Q: What chemical problem does this site pose?

A: The target, an HTH cro/C1-type domain-containing protein from Weeksellaceae, mixes leucines and phenylalanines with polar groups and a lysine-rich tail. A binder has to cover greasy surface without leaving nearby charges unpartnered.

Q: Here is the target: MYKWDIEELKFQIGKLIQLHRLKKNLSQFQLGNELNLSSNHVGRIERAETNPTIENLVKLCNFFEIDMLFLFTKLTDKELKKIEREIEDLQKEFKNKNKKKS

And the starting 76-residue minibinder: NEPTMESLVFEAEEVKDKVKDPKELKKEALKILKKAKKVIKKLKKKGASEEELQKAKDLYKHIADYLGLPGETYNN

This is the structural model for those sequences.
Amino acid sequence: MYKWDIEELKFQIGKLIQLHRLKKNLSQFQLGNELNLSSNHVGRIERAETNPTIENLVKLCNFFEIDMLFLFTKLTDKELKKIEREIEDLQKEFKNKNKKKS
Amino acid sequence: NEPTMESLVFEAEEVKDKVKDPKELKKEALKILKKAKKVIKKLKKKGASEEELQKAKDLYKHIADYLGLPGETYNN
């Protein structure tokens, strides 16, 4: 039987959105501007602090060109940990890329 | 060595993602805003356009609001 815990689903969705955002080299501020969402709202989705609306998921999936069904396909713990490591690596890479020396 | 306003936006987002203690979050937020003030001051000194300065001031306000310091505006 397939069974979701709501907190597990929110976590998975949030991390997938964060991963795809970072792959596009976008801040939450920039993504919010693209979708007419506040950066705080984007951040709350990524941190699993809110229930994203169907409308918000449509906007996100269309922008990232990902299948909405993929957001709801339960990943293994190993797959999720790999995603979290990739997010961490991208955060470090992005921080370095956006710094300039005068 | 020197951050950009855009890099400080990312830094603010990373801090909010990783720092859970409200007291520590405020401490880190003030450090970021101090860096942002320095960026804007150097832009003025280098003769940045009014459009570039306004964009930087808008990003300063955004960072302050995002980190829970809504009364912070660039006053100089």

What kind of evidence is there?

A: Every structure and binding effect here is computed, not measured. Each trial edits the binder and is compared with the parent sequence, the best design so far.

Q: What happens with Phe10→Trp and Lys16→Met, in helix 1?

A: Phe10 rests on target Leu26, Ser27 and Phe94; Lys16 hydrogen-bonds to target Asn40 and lies against Arg47. The pair is predicted to boost binding, and both edits enter the parent sequence. Trp10 adds target Leu22 and Asn25, while Met16 keeps only the Arg47 packing. A broader ring, relief of charge repulsion or both could explain the gain.

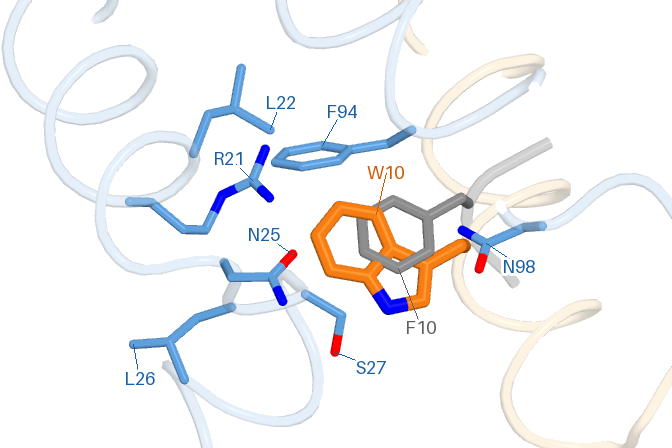
Phe10→Trp, with the old side chain gray, the new one orange and target residues, including Leu22, Leu26 and Phe94, blue. The close-ups each come from a single predicted structure, whose polar contacts are dashed; the text goes by what most predictions agree on, which may be fewer bonds.

Q: And Trp10→Thr alone?

A: Trp10 spans target Leu22, Asn25, Leu26, Ser27 and Phe94. Replacing it is predicted to diminish binding sharply. Threonine retains Phe94 and hydrogen-bonds to target Asn98, but seems too small to cover the leucines.

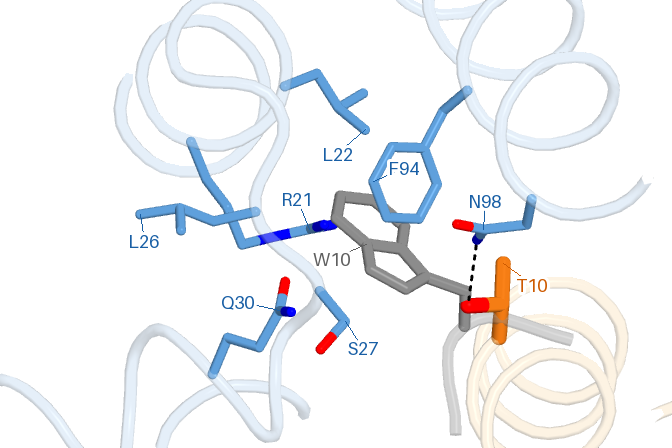
Trp10→Thr beside target Leu22, Leu26, Phe94 and Asn98.

Q: What about Met16→Arg with Lys18→Glu?

A: In helix 1, Met16 leans on target Arg47, and Lys18 grazes target Glu88 and Gln91. Predicted binding diminishes greatly. Arg16 returns a positive charge to Arg47's side, and Glu18 only brushes target Lys95. Repulsion is plausible, though neither edit is isolated.

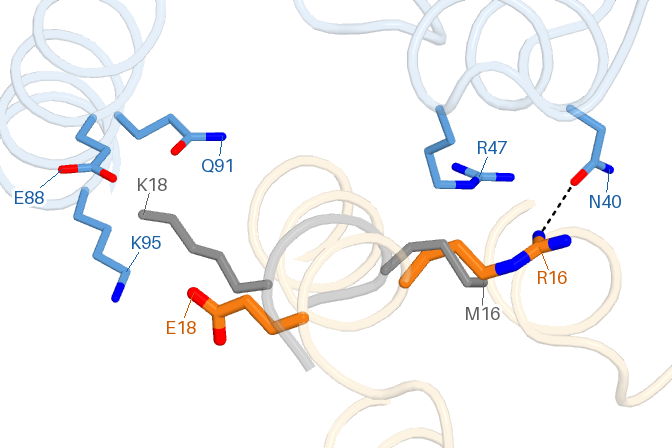
Met16→Arg and Lys18→Glu near target Arg47, Glu88 and Lys95.

Q: How does His62→Asn fare, in helix 3?

A: His62 touches target Phe29 and hydrogen-bonds to Ser39. The edit is predicted to boost binding and is carried forward. Asn62 keeps Phe29 but loses the hydrogen bond, so local contacts don't explain the gain. Elsewhere, binder Asn1, Glu6 and Trp10 pick up target Lys99, Asn98 and Lys95, respectively, while some other contacts lapse, suggesting a shifted fit.

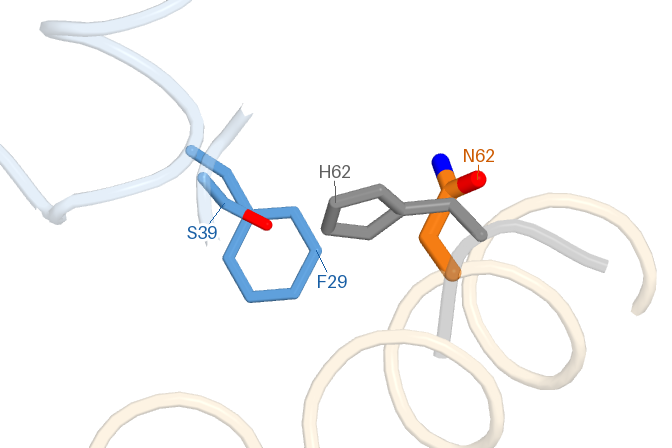
His62→Asn beside target Phe29 and Ser39.

Q: What do Glu2→Lys and Glu6→Lys do?

A: Glu2, in the opening loop, pairs backbones with target Lys100; Glu6, in helix 1, meets target Asn98. These charge reversals are predicted to diminish binding strongly. Both contacts survive, and Lys2 adds target Ser102, but extra positive charge probably suits the lysine-rich tail poorly.

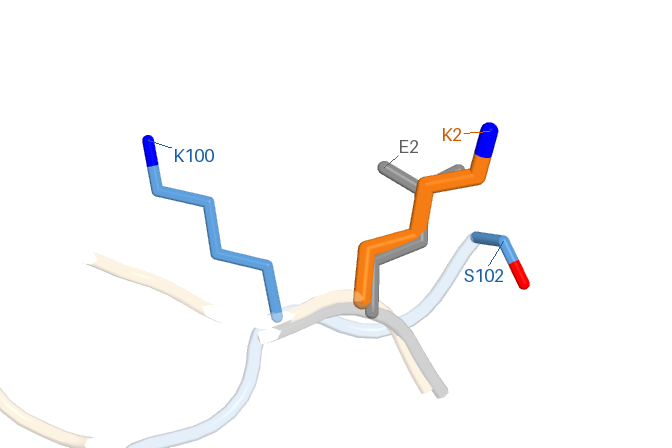
Glu2→Lys near target Lys100 and Ser102.

Q: And Thr4→Arg with Val9→Phe?

A: Loop residue Thr4 hydrogen-bonds to the target's Asn98 backbone and nestles against Lys99 and Lys100; Val9, in helix 1, touches target Phe29. Binding is predicted to diminish steeply. Phe9 still meets Phe29, whereas Arg4 merely skims target Ser102 and neighbouring tail contacts vanish. Losing the threonine anchor may be responsible.

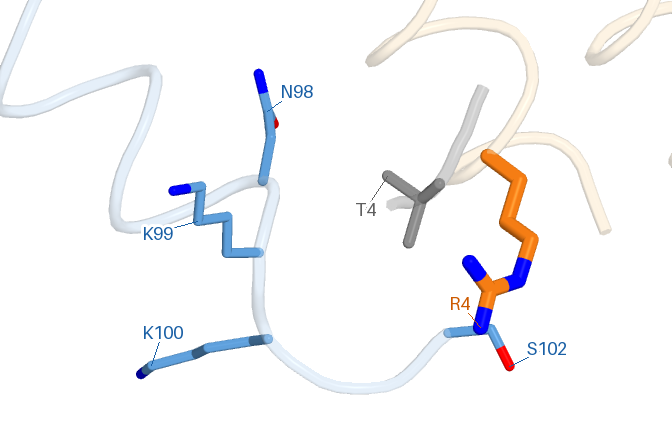
Thr4→Arg near target Asn98, Lys99, Lys100 and Ser102.

Q: What comes of Trp10→Ile and Tyr66→Asn?

A: Trp10 covers the target's leucine patch. Tyr66, in helix 3, hydrogen-bonds to target Gln28 and Arg47 and lies against Phe29, Ser39 and Asn40. The trial is predicted to diminish binding severely. No reliable bound arrangement emerges, perhaps because two large rings disappear together.

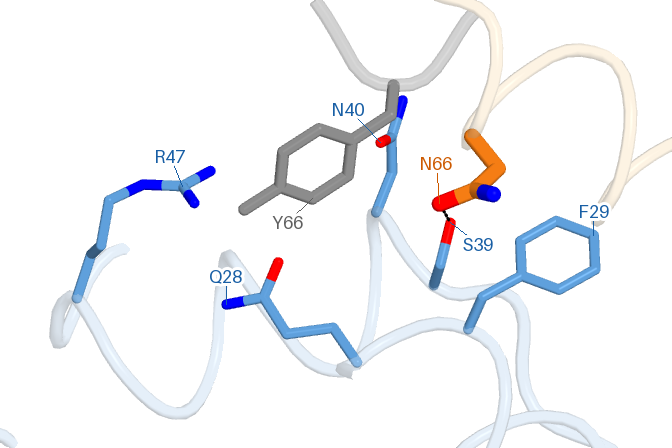
Tyr66→Asn among target Gln28, Phe29 and Arg47.

Q: Suppose Tyr66→Asn comes with Trp10→Phe?

A: The same two sets of contacts are at stake, and predicted binding again diminishes greatly. The binder's placement is uncertain; keeping a smaller aromatic ring at position 10 apparently cannot rescue this pairing.

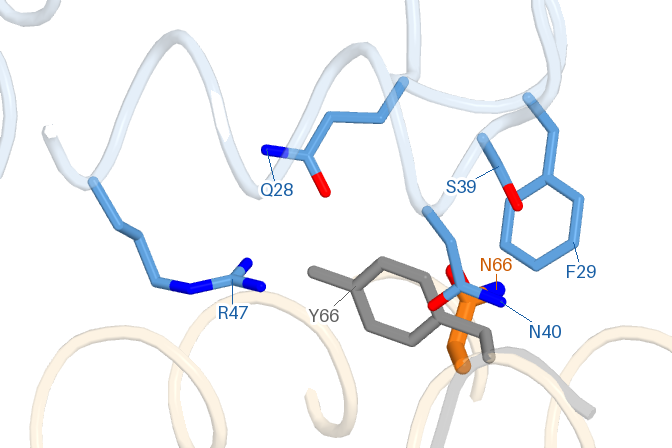
Tyr66→Asn, laid onto the earlier design's pose, near target Gln28, Phe29 and Arg47.

Q: What about Asn1→Gln and Thr4→Leu, in the opening loop?

A: Asn1 touches target Lys99, and Thr4 holds the target's Asn98 backbone. Together the edits are predicted to diminish binding markedly. Neither new residue keeps a stable contact. Leucine lacks threonine's hydroxyl, which may help secure the tail.

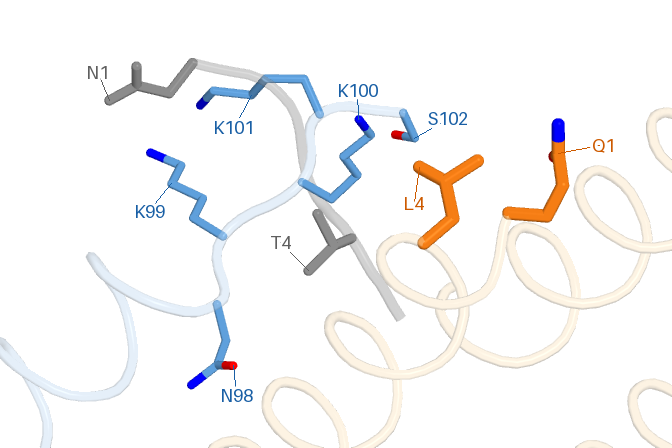
Thr4→Leu and Asn1→Gln along target Asn98 to Ser102.

Q: And Ser7→Glu with Tyr66→Asp?

A: Ser7, in helix 1, sits against target Asn98 and Lys99, while Tyr66 links target Gln28 and Arg47. Binding is predicted to diminish drastically. With no dependable pose, crowding at position 7 and loss of ring packing remain conjectures.

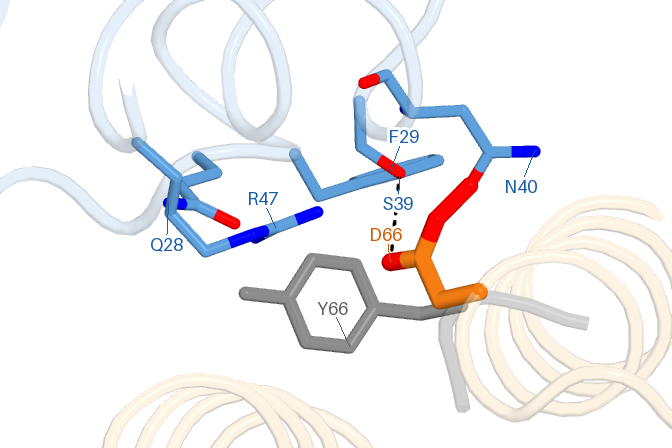
Tyr66→Asp beside target Gln28, Phe29 and Arg47.

Q: How do Ser7→Val and Glu11→Tyr fare?

A: Ser7 adjoins target Asn98 and Lys99; Glu11, a helical turn along, contacts target Lys95. This pair is predicted to diminish binding heavily. New contacts cannot be assigned with confidence, though added bulk or the loss of an acid near lysines could matter.

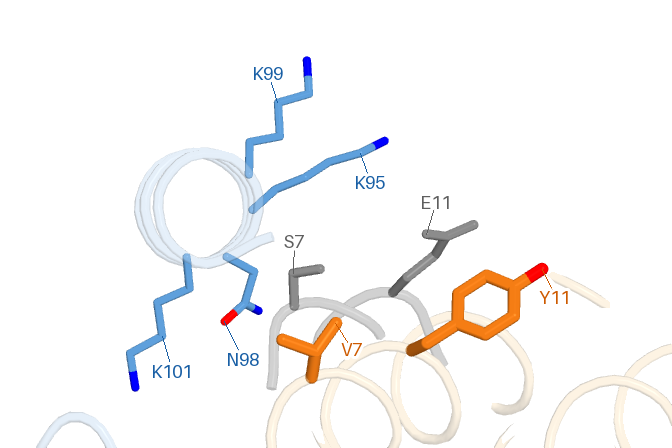
Ser7→Val and Glu11→Tyr near target Lys95, Asn98 and Lys99.

Q: What happens with Asn1→Gly and Tyr66→Asp?

A: Asn1 meets target Lys99, and Tyr66 fills the space by target Gln28, Phe29 and Arg47. Predicted binding diminishes sharply. Gly1 hardly reaches the tail. Asp66 hydrogen-bonds to target Ser39 and the Asn40 backbone, which seems a poor exchange for tyrosine's reach, although both edits may contribute.

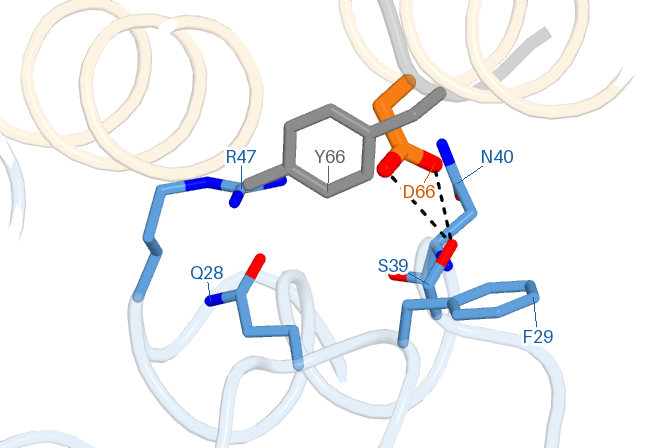
Tyr66→Asp with target Phe29, Ser39 and Asn40.

Q: And Thr4→Gln with Ser7→Thr?

A: Both original residues contact target Asn98 and Lys99, and Thr4 also reaches Lys100. The edits are predicted to diminish binding greatly. Gln4 finds no lasting partner, and Thr7 retains only Asn98. Polarity alone appears insufficient here; size and shape probably count too.

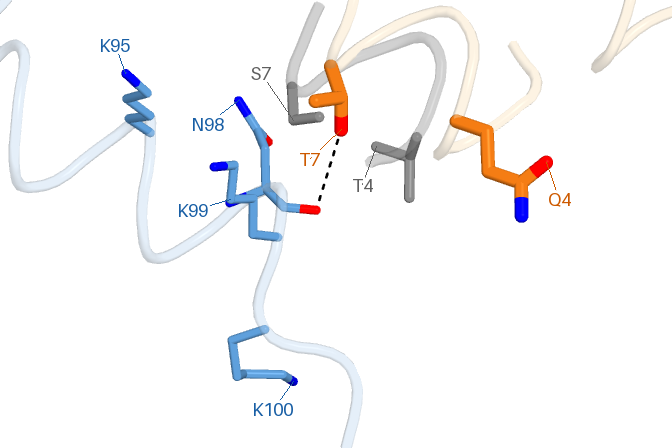
Ser7→Thr and Thr4→Gln near target Asn98, Lys99 and Lys100.

Q: What about Trp10→Phe and Met16→Leu?

A: Trp10 stretches from target Leu22 to Phe94 and Lys95, and Met16 rests on target Arg47. Binding is predicted to diminish severely, and the complex has no trustworthy geometry. Both replacements remain hydrophobic, so the smaller ring or the branched chain may simply fit less well.

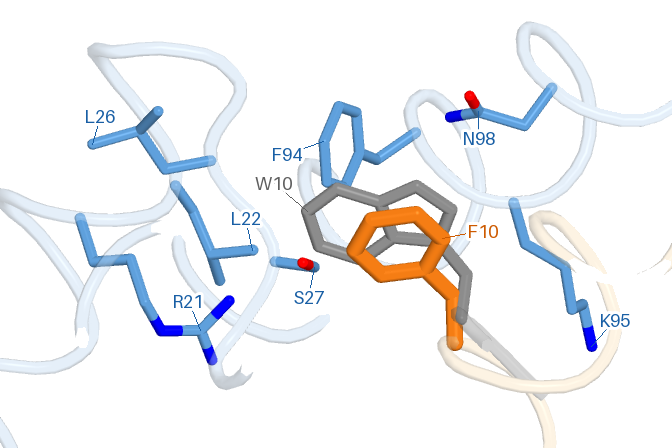
Trp10→Phe beside target Leu22, Leu26, Phe94 and Lys95.

Q: What do Asn1→Asp and Glu14→Ile do?

A: Asn1 touches target Lys99; Glu14, in helix 1, forms a salt bridge with target Lys95. The trial is predicted to boost binding, and both edits join the parent sequence. Asp1 keeps Lys99 and adds a backbone hydrogen bond with target Ser102. Ile14 lies against target Gln91 and Lys95. The acid may complement the positive tail, while isoleucine may suit the carbon stems of those polar side chains.

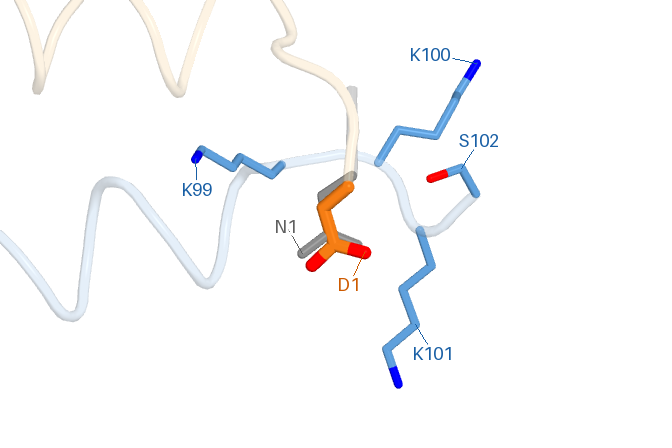
Asn1→Asp along target Lys99 to Ser102.

Q: And Glu13→Asp with Ile63→Val?

A: Glu13, in helix 1, makes a salt bridge to target Arg21 and hydrogen bonds to Gln18 and Gln91, despite the target's nearby Glu46. Ile63, in helix 3, grazes target Phe29. Trimming a carbon from each is predicted to diminish binding steeply. No convincing pose results; aspartate may fall short of those partners, or valine may disturb the binder's own packing.

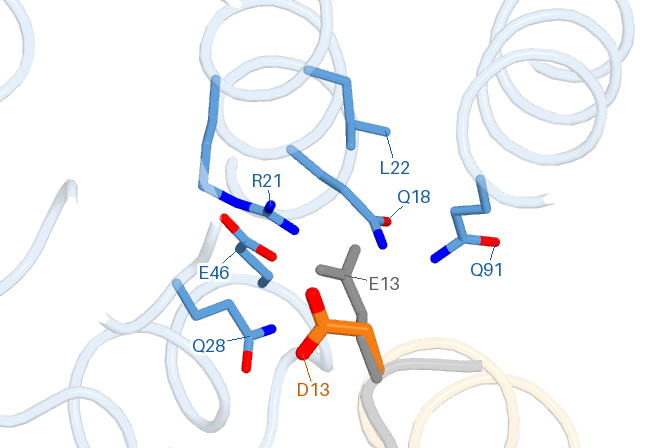
Glu13→Asp among target Gln18, Arg21, Glu46 and Gln91.

Q: How do Ser7→Glu and Tyr66→Asp behave in this parent sequence?

A: Ser7 now touches target Lys95 as well as Asn98 and Lys99; Tyr66 still bonds to target Gln28 and Arg47. Predicted binding again diminishes greatly. Glu7 keeps only Asn98, Asp66 bonds to target Ser39 and Asn40, and binder Asp1 and Glu2 release the tail. Both ends of the interface seem to suffer.

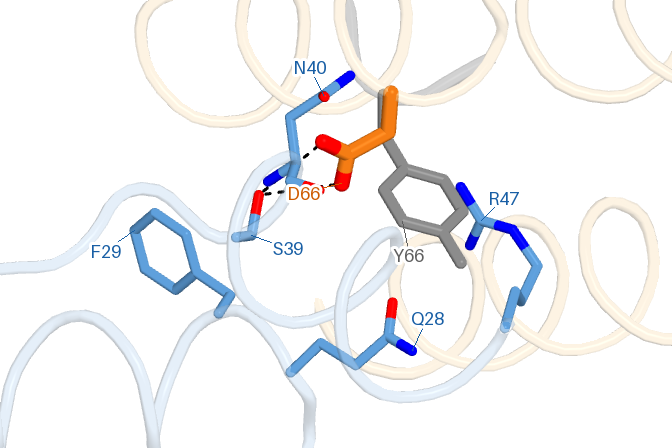
Tyr66→Asp near target Gln28, Ser39, Asn40 and Arg47.

Q: What comes of Ile14→Asn with Tyr66→Asn?

A: Ile14 contacts target Gln91 and Lys95, and Tyr66 occupies its site by target Phe29. The pair is predicted to diminish binding drastically, leaving the docking unresolved. Lost nonpolar surface at both positions is a possible cause.

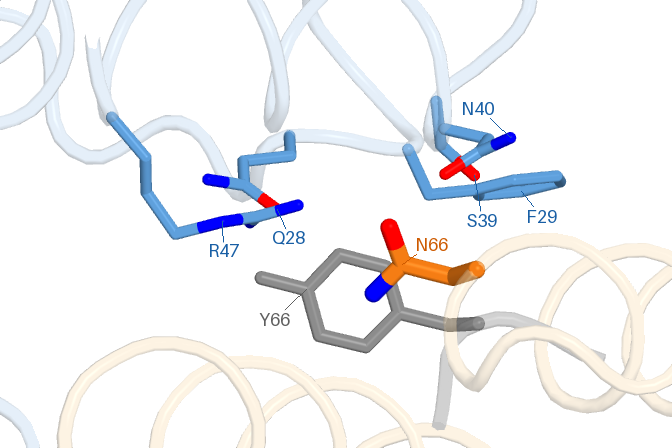
Tyr66→Asn beside target Gln28, Phe29 and Arg47.

Q: And Ile14→Asn by itself?

A: This isolates the residue lying on target Gln91 and Lys95, and it is predicted to diminish binding strongly. Asn14 scarcely reaches either, and binder Ser7 and Trp10 also lose Lys95. Isoleucine's packing therefore seems to support its neighbours.

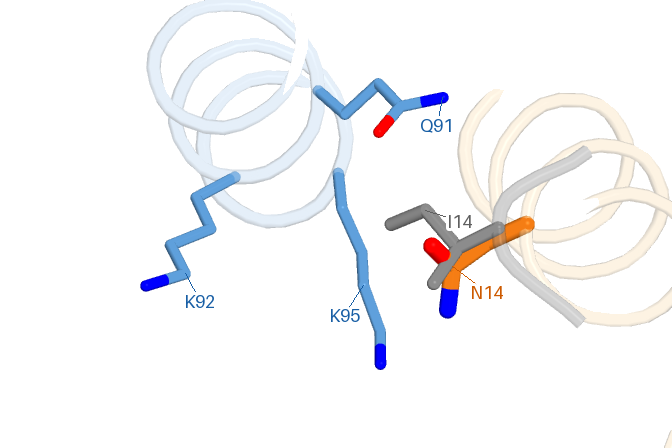
Ile14→Asn near target Gln91, Lys92 and Lys95.

Q: Which design is best overall?

A: The one carrying Asn1→Asp, Phe10→Trp, Glu14→Ile, Lys16→Met and His62→Asn. Together these are predicted to boost binding greatly over the start, with a confidently modelled interface.

Its sequence is: DEPTMESLVWEAEIVMDKVKDPKELKKEALKILKKAKKVIKKLKKKGASEEELQKAKDLYKNIADYLGLPGETYNN

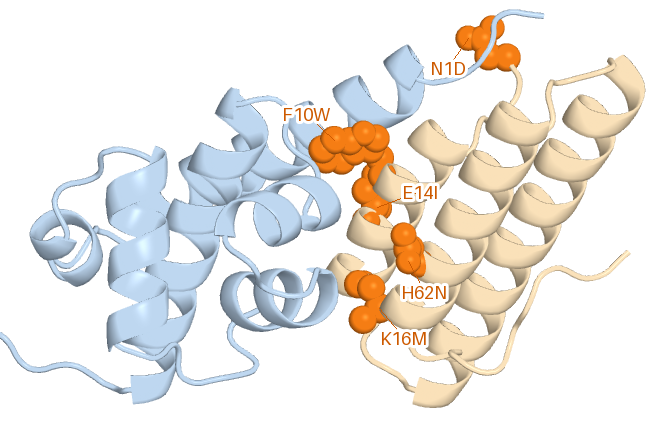
The final complex, with the target pale blue, the binder pale orange and side chains that differ from the start as orange spheres.

Q: So what does this target want from a binder?

A: The predictions favor a broad aromatic, tryptophan, at binder position 10, over target Leu22, Leu26 and Phe94, and a hydrophobic isoleucine at 14, against target Gln91 and Lys95. Single edits support both choices, as well as asparagine over histidine at 62.

The remaining evidence comes from paired edits and is less certain. It favors tyrosine at binder position 66, offering both a ring and hydrogen bonds; glutamate at 13, long enough to reach target Arg21; and neutral, flexible methionine at 16, beside target Arg47. Along the target's tail, it favors the binder's small Thr4 and Ser7, with acids at 1, 2 and 6.

The predictions argue against short polar replacements at 10, 14 and 66, extra bulk at 4 and 7, and added positive charge facing the target's Arg47 or its lysine-rich tail.